Designing a minibinder against a phage terminase large subunit

A glutamate, set on a helix beside a stretch of hydrophobic side chains, was the most distinctive residue of this site. The target was a phage terminase large subunit from Spiroplasma, or possibly one domain of it, and the binder was a 63-residue miniprotein. Every structure and outcome here is a prediction, with no measured affinity behind it.

Target sequence: MLSNFDYLLDIAKRMYLKQPLNITKIKQLGSRKSGKTFSNIEFLGILLMLDNINIHAYLIRNMSKQLNDSWQELKQIIRATYPSINFIISETKKTIEFNGSKITCKYLHSQDNSNVKLTGLASNYLYDYVIIWSDERYEITENDYQDLKDAIRCANQLLEIESCNPWSILNEFIKKTINACPQNEKQIINEYE

Starting binder: MDDEYERRKEMRKLFRKLLNLLMKKAKKNGDDEEDIRRKAREAVLLFLEARDDPEVFERFLRL

Computed backbone of the complex, before any changes:
């Protein structure tokens, strides 16, 4: 039995070897107690420490308030996990940088539901891998998500990580997820209560 | 839980502890930032290999 973190480590090994990932999307299904957030942050910290590759990871939330919660959790977990590593943390940009790699936290809508401009970064093609981690993916519409992906253009390789708690879409989601898993996607279902 | 799951869980915890001890020692010894980054990378690489190879895991324990 392999954990979500073990699968992420397989991905990290392919990245450090500069190999094709052979997968474009990881769907992480499980309760809050499944440890998805901890595992993802540990994984990102490992990638930041691999200085032979440059990655840009986006942590995406739908609203600024939700992003603020995720930003504090990201900082808390990465500092607790790797307390001796001098990550460069910017509160104003909501970024964590190390070895030329970066984690950037972004939200799609302000608290007053105003539009947030998503700017494409011309330098994304300079990263070996770009990761989009959508926490609570069901909060984001397909149109907003597509706009985000369009703004994150020119990626050499893009990996999408979608996290969600299946409680809110249990019957339809489980049936579609179990019955349809394209070869370019990986689905991880945590059994925890 | 099977034995492989428990072994990998232990390796994950040990990696974090050993990495932090190595980095603290490097800072006390006055290693510059490039040496610290190199040692961090090397520890991560050994952890990634040790997951699949018990002999590599024994080397990791000696860091």
């Amino acid at each position: 039995m392999l954990s979500n973190f073990d699968y992420l480590l397989d991905i990290a090994k392919r990245m450090y070897l500069k190999q094709p990932l052979n997968i474009t999307k990881i769907k992480q299904l499980g309760s809050r107690k499944s440890g998805k957030t901890f595992s993802n942050i540990e994984f990102l910290g490992i990638l930041l420490m691999l200085d032979n590759i440059n990655i840009h990871a986006y942590l995406i939330r739908n609203m600024s308030k939700q992003l603020n919660d995720s930003w504090q959790e990201l900082k808390q977990i990465i500092r607790a996990t790797y307390p001796s590593i001098n990550f460069i943390i910017s509160e104003t940009k909501k970024t964590i940088e190390f070895n030329g790699s970066k984690i950037t936290c972004k939200y799609l809508h302000s608290q007053d539901n105003s539009n947030v401009k998503l700017t494409g970064l011309a330098s994304n093609y300079l990263y070996d891998y770009v990761i989009i981690w959508s926490d609570e993916r069901y909060e984001i519409t397909e149109n907003d998500y597509q706009d985000l992906k369009d703004a994150i253009r020119c990626a050499n390789q893009l990996l999408e990580i979608e996290s969600c708690n299946p409680w809110s879409i249990l019957n339809e989601f489980i049936k579609k997820t179990i019955n349809a898993c394209p070869q370019n996607e990986k689905q991880i279902i945590n059994e925890y209560e | 839980m099977d034995d492989e799951y428990e072994r990998r869980k232990e390796m994950r915890k040990l990696f974090r502890k050993l990495l932090n001890l190595l980095m603290k020692k490097a800072k006390k010894n006055g290693d510059d930032e490039e040496d610290i980054r190199r040692k961090a990378r090397e520890a991560v690489l050994l952890f990634l290999e040790a997951r699949d190879d018990p002999e590599v895991f024994e080397r990791f324990l000696r860091l």

Two binder helices made the contacts. On the first, Arg12 and Arg16 formed salt bridges with that glutamate, target Glu42. The second lay across target Leu9, Ile46, Met49 and Leu50. Each candidate carried mutations in the binder and was compared with the parent sequence, the best design up to that point.

With Glu33 to Arg, Ala40 to Thr and Asp52 to Glu, all in the second helix, the binder was predicted to bind less avidly. Thr40 settled against target Met49, but Glu52 only grazed target Lys13, where aspartate had made a salt bridge. Arg33 found no steady partner, and binder Lys27 and Arg37 lost touch with target Asn86 and Phe98, respectively. These losses may have outweighed the gain.

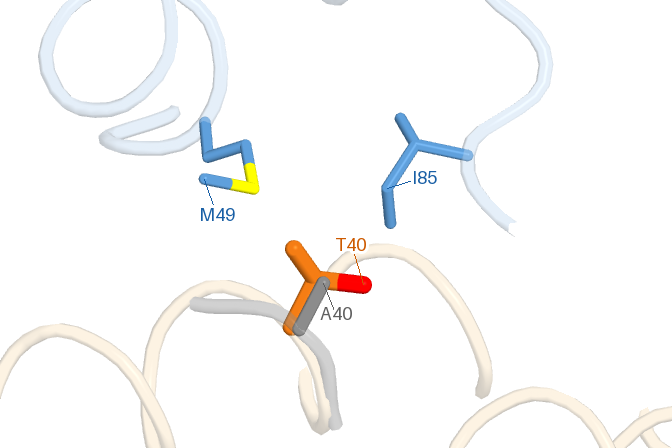
Ala40 to Thr near target Met49 and Ile85, with the old side chain gray, the new one orange and target residues blue. Here and below, any dashes link polar atoms that lie close in one sampled model; the text counts only contacts that most of the models share.

With Leu19 to Met and Glu33 to Met, the candidate ranked far below the parent sequence in predicted binding. It could not be placed reliably on the target, so its contacts were unknown. Leu19, in the first helix, had rested against target Met49 and Tyr82, while Glu33 had only brushed target Asn86. Flexible methionine may have fitted less snugly than leucine.

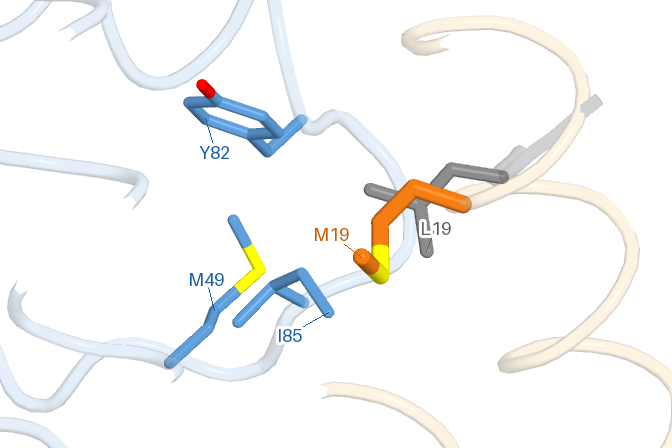
Leu19 to Met near target Met49, Tyr82 and Ile85.

Due to Arg41 to Glu and Val44 to Leu, the modelled interaction was badly undermined, and no dependable pose emerged. Arg41 had paired with target Asp51, so glutamate there probably brought repulsion. Val44 had sat against target Met49 and Leu50, where leucine may have been too large.

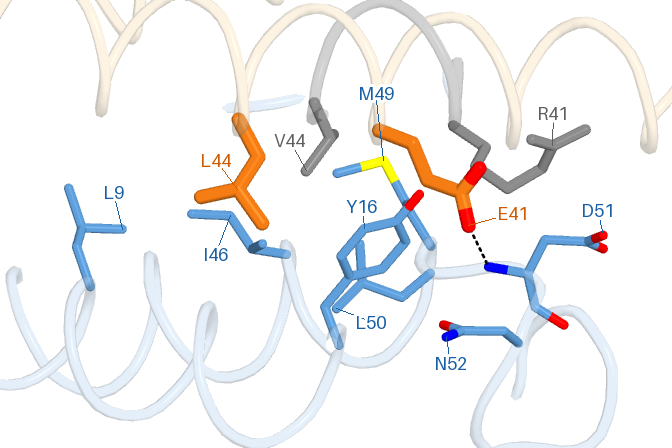
Arg41 to Glu and Val44 to Leu near target Ile46, Met49, Leu50 and Asp51.

With Arg51 to Leu and Asp52 to Ser, expected binding was much weaker, and the binder's position was uncertain. Arg51 had hydrogen-bonded to the backbone of target Asp6, leaned on Leu9 and formed a salt bridge with Asp10. Asp52 had paired with target Lys13. Neither replacement could supply a charge to this end of the second helix.

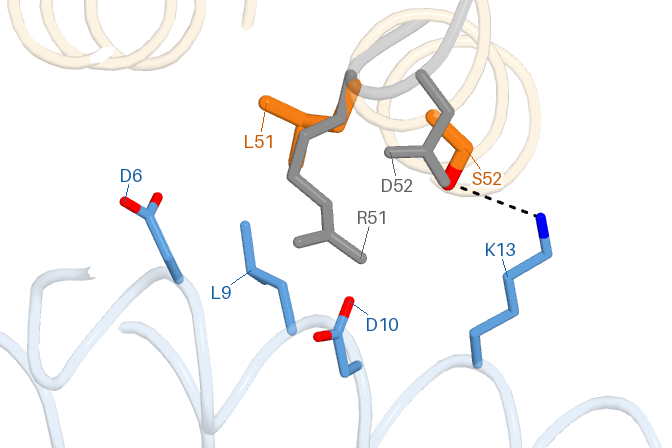
Arg51 to Leu and Asp52 to Ser near target Asp6, Leu9, Asp10 and Lys13.

With Lys27 to Glu and Leu48 to Tyr, the candidate fell far below the parent sequence as a predicted binder, again without a trustworthy pose. Lys27 had hydrogen-bonded to target Asn86 and the backbone of Ser84, a donor role that glutamate could not fill. Tyrosine may also have crowded target Leu9, which Leu48 had touched.

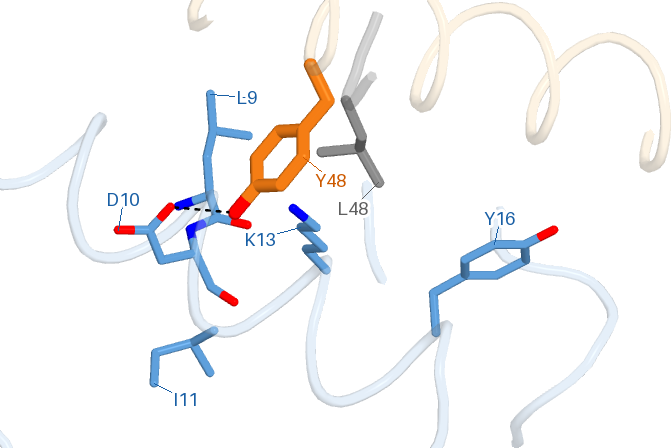
Leu48 to Tyr near target Leu9, Lys13 and Tyr16.

Due to Asp32 to Ser and Leu45 to Val, the computed interaction was reinforced. Position 32, in a loop, had no lasting target contact before or after. Val45 kept leucine's contact with target Tyr16 but gave up Leu50, so the contacts did not explain the gain. This candidate became the parent sequence.

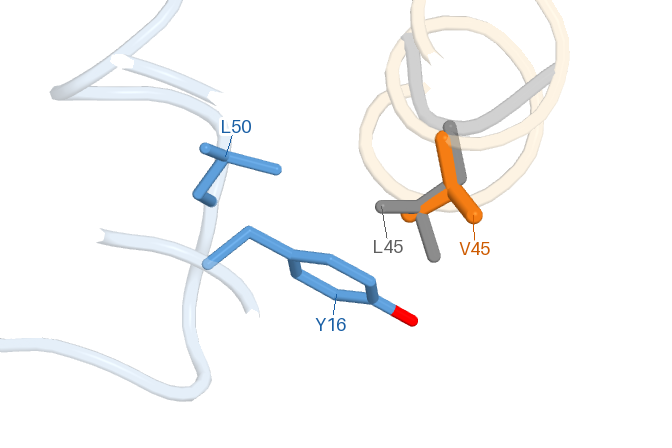
Leu45 to Val near target Tyr16 and Leu50.

With Arg12 to Tyr, Met23 to Ala and Arg37 to Ile, the binder was predicted to bind more avidly. Tyr12 replaced arginine's salt bridge to target Glu42 with a hydrogen bond, and its ring met Phe38 as well as Phe5. Tyrosine plausibly suited a spot that was both aromatic and acidic. Ala23 touched target Pro83 instead of Ser84 and Ile85, while Ile37 stayed against target Phe98 without arginine's hydrogen bond to Asn99. Binder Tyr5 and Lys9 also reached target Leu2, though some contacts farther along that helix lapsed. All three mutations were carried forward and shared the credit.

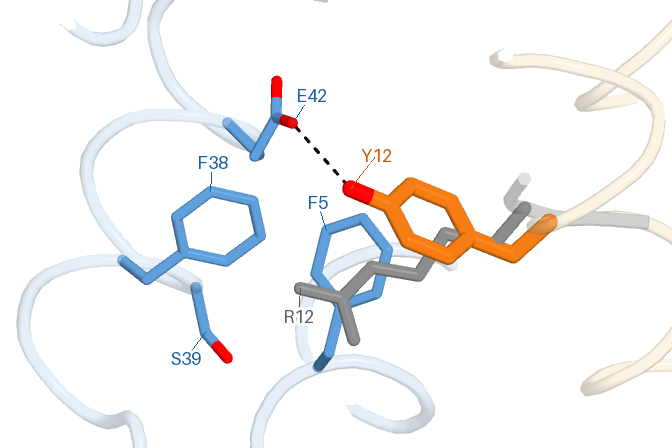
Arg12 to Tyr near target Phe5, Phe38, Ser39 and Glu42.

With Phe47 to Met and Glu49 to Lys, the candidate ranked alongside the parent sequence in predicted binding. Met47 kept target Leu9 but lost Ile46, while Lys49 lay against target Tyr16, which glutamate had only skimmed. Binder Arg51 lost its salt bridge to target Asp10. Gains and losses may have cancelled, and the parent sequence stayed.

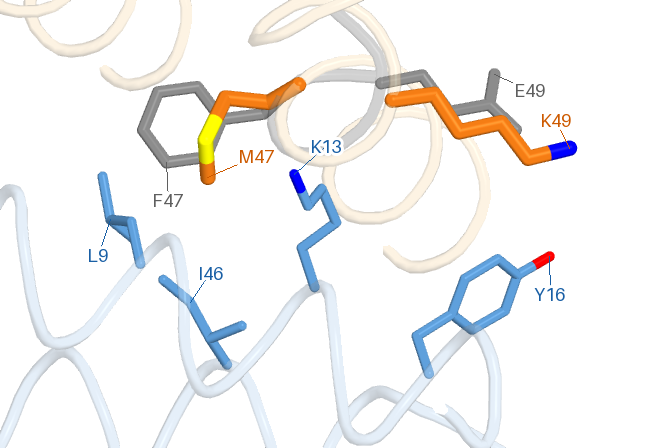
Phe47 to Met and Glu49 to Lys near target Leu9, Lys13, Tyr16 and Ile46.

Due to Tyr12 to Phe and Leu19 to Phe, the modelled interaction was weakened. Phe12 added contacts with target Met1 and Leu2, but had no hydroxyl to offer Glu42. Phe19 reached target Thr81 as well as Tyr82, while binder Val44 and Phe47 lost target Tyr82 and Ile46, respectively. The missing hydrogen bond, the bulkier residue at 19, or both could have been responsible.

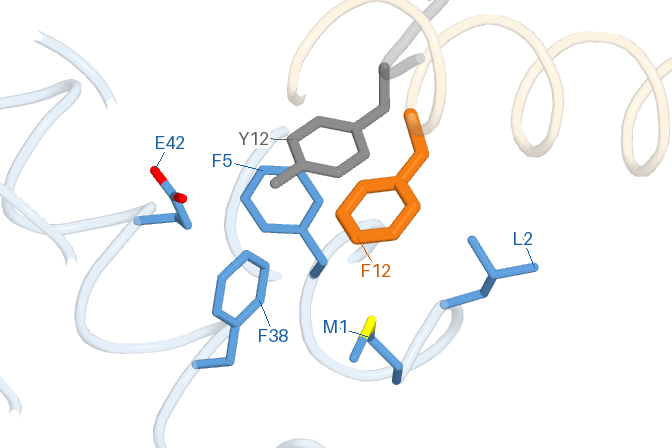
Tyr12 to Phe near target Met1, Leu2, Phe5, Phe38 and Glu42.

With Arg8 to Tyr and Phe15 to Trp, both in the first helix, the binder was expected to bind much as before. Tyr8 traded a salt bridge with target Asp6 for packing against Phe5, Asp6 and Leu9. Trp15 met target Ile46, Thr81 and Tyr82, where phenylalanine had hardly reached Tyr82. Broader contact brought no clear advantage, and neither mutation was kept.

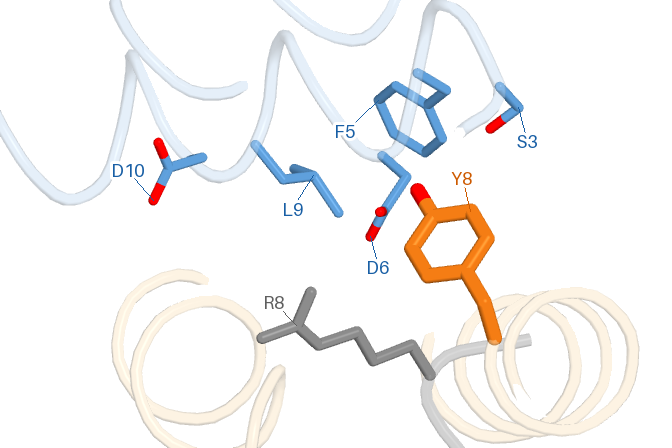
Arg8 to Tyr near target Phe5, Asp6 and Leu9.

With Arg8 to Lys and Asp52 to Ala, the candidate stood level with the parent sequence as a predicted binder and did not replace it. Lys8 preserved the salt bridge to target Asp6, whereas Ala52 abandoned target Lys13. That pairing therefore seemed dispensable, which suggested that the earlier setbacks involving position 52 owed more to the accompanying mutations, notably Arg51 to Leu.

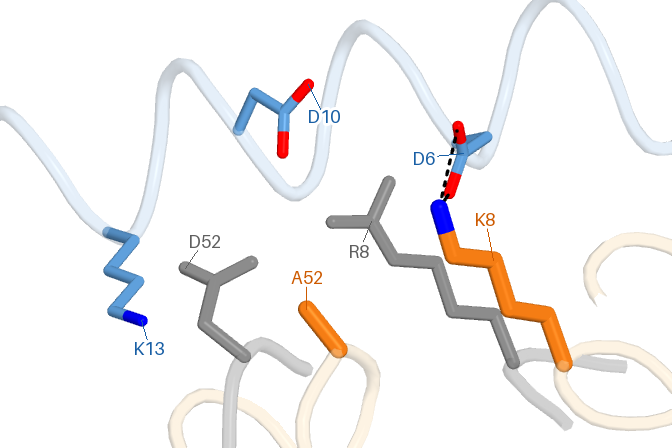
Arg8 to Lys and Asp52 to Ala near target Asp6, Asp10 and Lys13.

Due to Leu19 to Arg, Val44 to Ala and Phe47 to Trp, the computed interaction was undermined. Arg19 left target Tyr82 for Thr81 and a salt bridge with Glu42, while binder Tyr12 lost its hydrogen bond to that glutamate. Trp47 added target Phe5 to Leu9 and Ile46. Ala44 scarcely reached the target, where valine had nestled against Ile46, Met49 and Tyr82, so it probably left that patch underfilled.

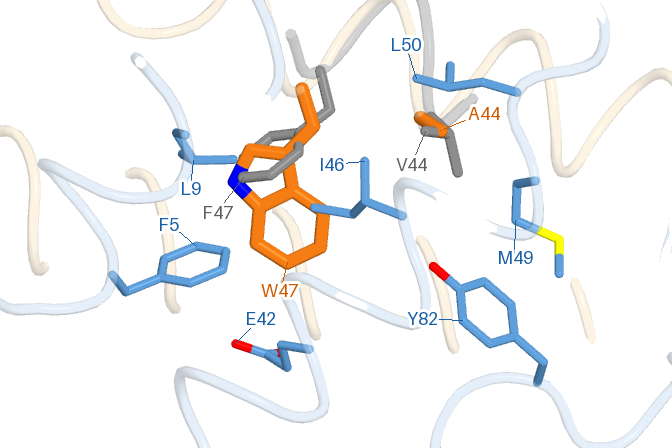
Phe47 to Trp and Val44 to Ala near target Phe5, Leu9, Ile46, Met49 and Tyr82.

With Glu33 to Leu and Ile37 to Val, the binder was predicted to bind far less avidly, and no reliable pose was found. Shorter valine may have lost isoleucine's hold on target Phe98. Glu33 had made only slight contact with target Asn86, yet every candidate that replaced it fared worse, for reasons the contacts did not reveal.

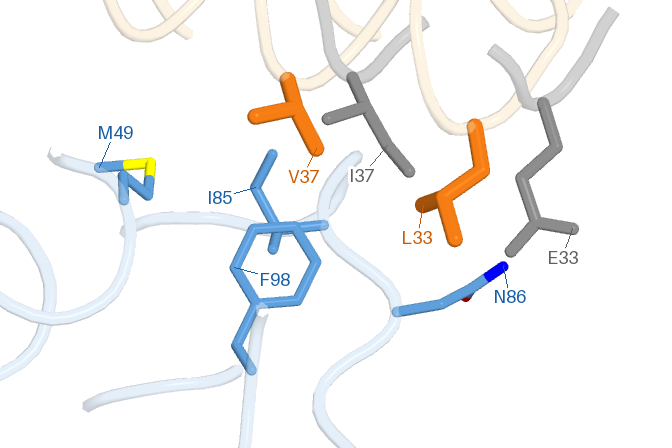
Ile37 to Val and Glu33 to Leu near target Ile85, Asn86 and Phe98.

With Met11 to Ala and Arg41 to Gln, the candidate ranked above the parent sequence in predicted binding. Neither residue at position 11 held a steady target contact. Gln41 gave up the salt bridge with target Asp51 but lay against both it and Met49, so a neutral polar residue apparently sufficed. Binder Arg8, Phe15 and Ala40 gained contacts with target Asp10, Tyr82 and Ile85, respectively, while Leu48 lost target Ile46 and Leu50. Both mutations entered the parent sequence.

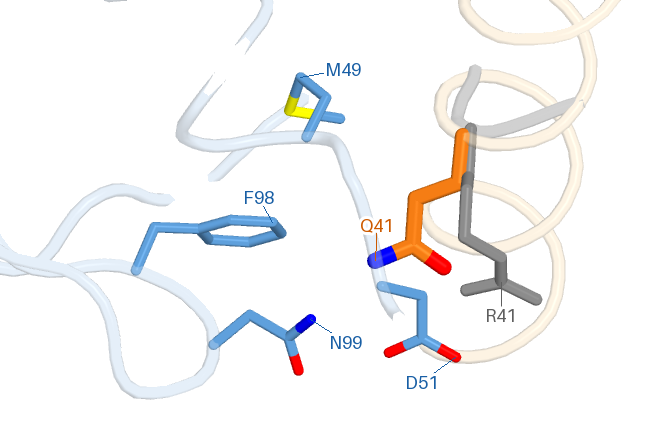
Arg41 to Gln near target Met49 and Asp51.

Due to Ala40 to Pro, Gln41 to Pro and Val44 to Phe, the modelled interaction was severely undermined. Pro40 added target Met49, Pro41 exchanged Met49 for Leu50, and Phe44 moved from Met49 and Tyr82 to Ala12 and Leu50 while keeping Ile46. The pose shifted, and binder Arg16 lost its salt bridge to target Glu42. Adjacent prolines probably strained the second helix, and the large ring may have displaced it.

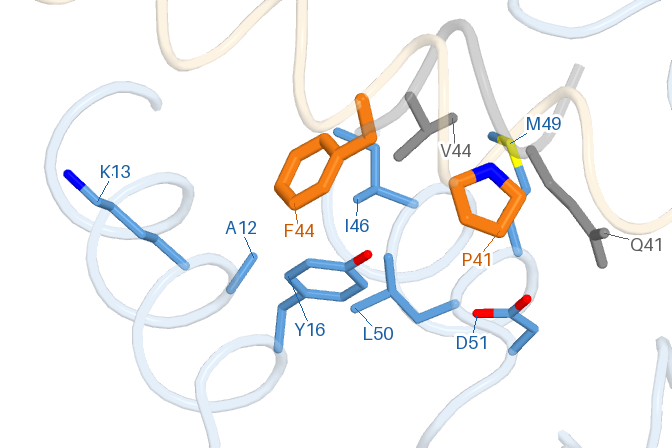
Val44 to Phe and Gln41 to Pro near target Ala12, Ile46, Met49, Leu50 and Asp51.

The best design overall was the candidate that introduced Ala11 and Gln41, having inherited Tyr12, Ala23, Ser32, Ile37 and Val45. It ranked far above the start in predicted binding, with a confidently modelled interface.

Final binder: MDDEYERRKEAYKLFRKLLNLLAKKAKKNGDSEEDIIRKAQEAVVLFLEARDDPEVFERFLRL

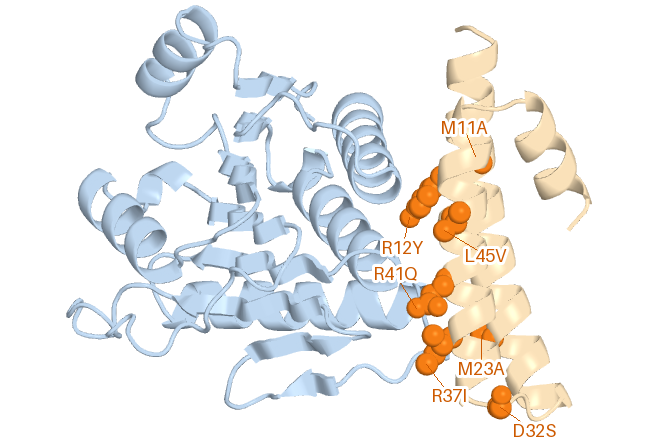
The final complex, with the target pale blue, the binder pale orange and side chains that differ from the start as orange spheres.

Although no mutation was tested alone, the predictions favored a hydrophobic center with polar anchors. In the center, medium-sized Leu19 and Val44 covered the patch around target Ile46, Met49 and Tyr82, while Phe47 and Leu48 met target Leu9. Nearby, Val45 touched target Tyr16 and Ile37 touched target Phe98. Target Glu42 was best served by a hydrogen-bonding aromatic at binder position 12 and arginine at 16, and target Asp6 and Asp10 by Arg51. Neutral Gln41 suited target Asp51, while binder positions 8, 15 and 52 appeared more forgiving. The predictions argued against an acid facing target Asp51, prolines within the second helix, a larger or smaller residue at binder position 44, and replacing Leu19, Glu33 or Arg51.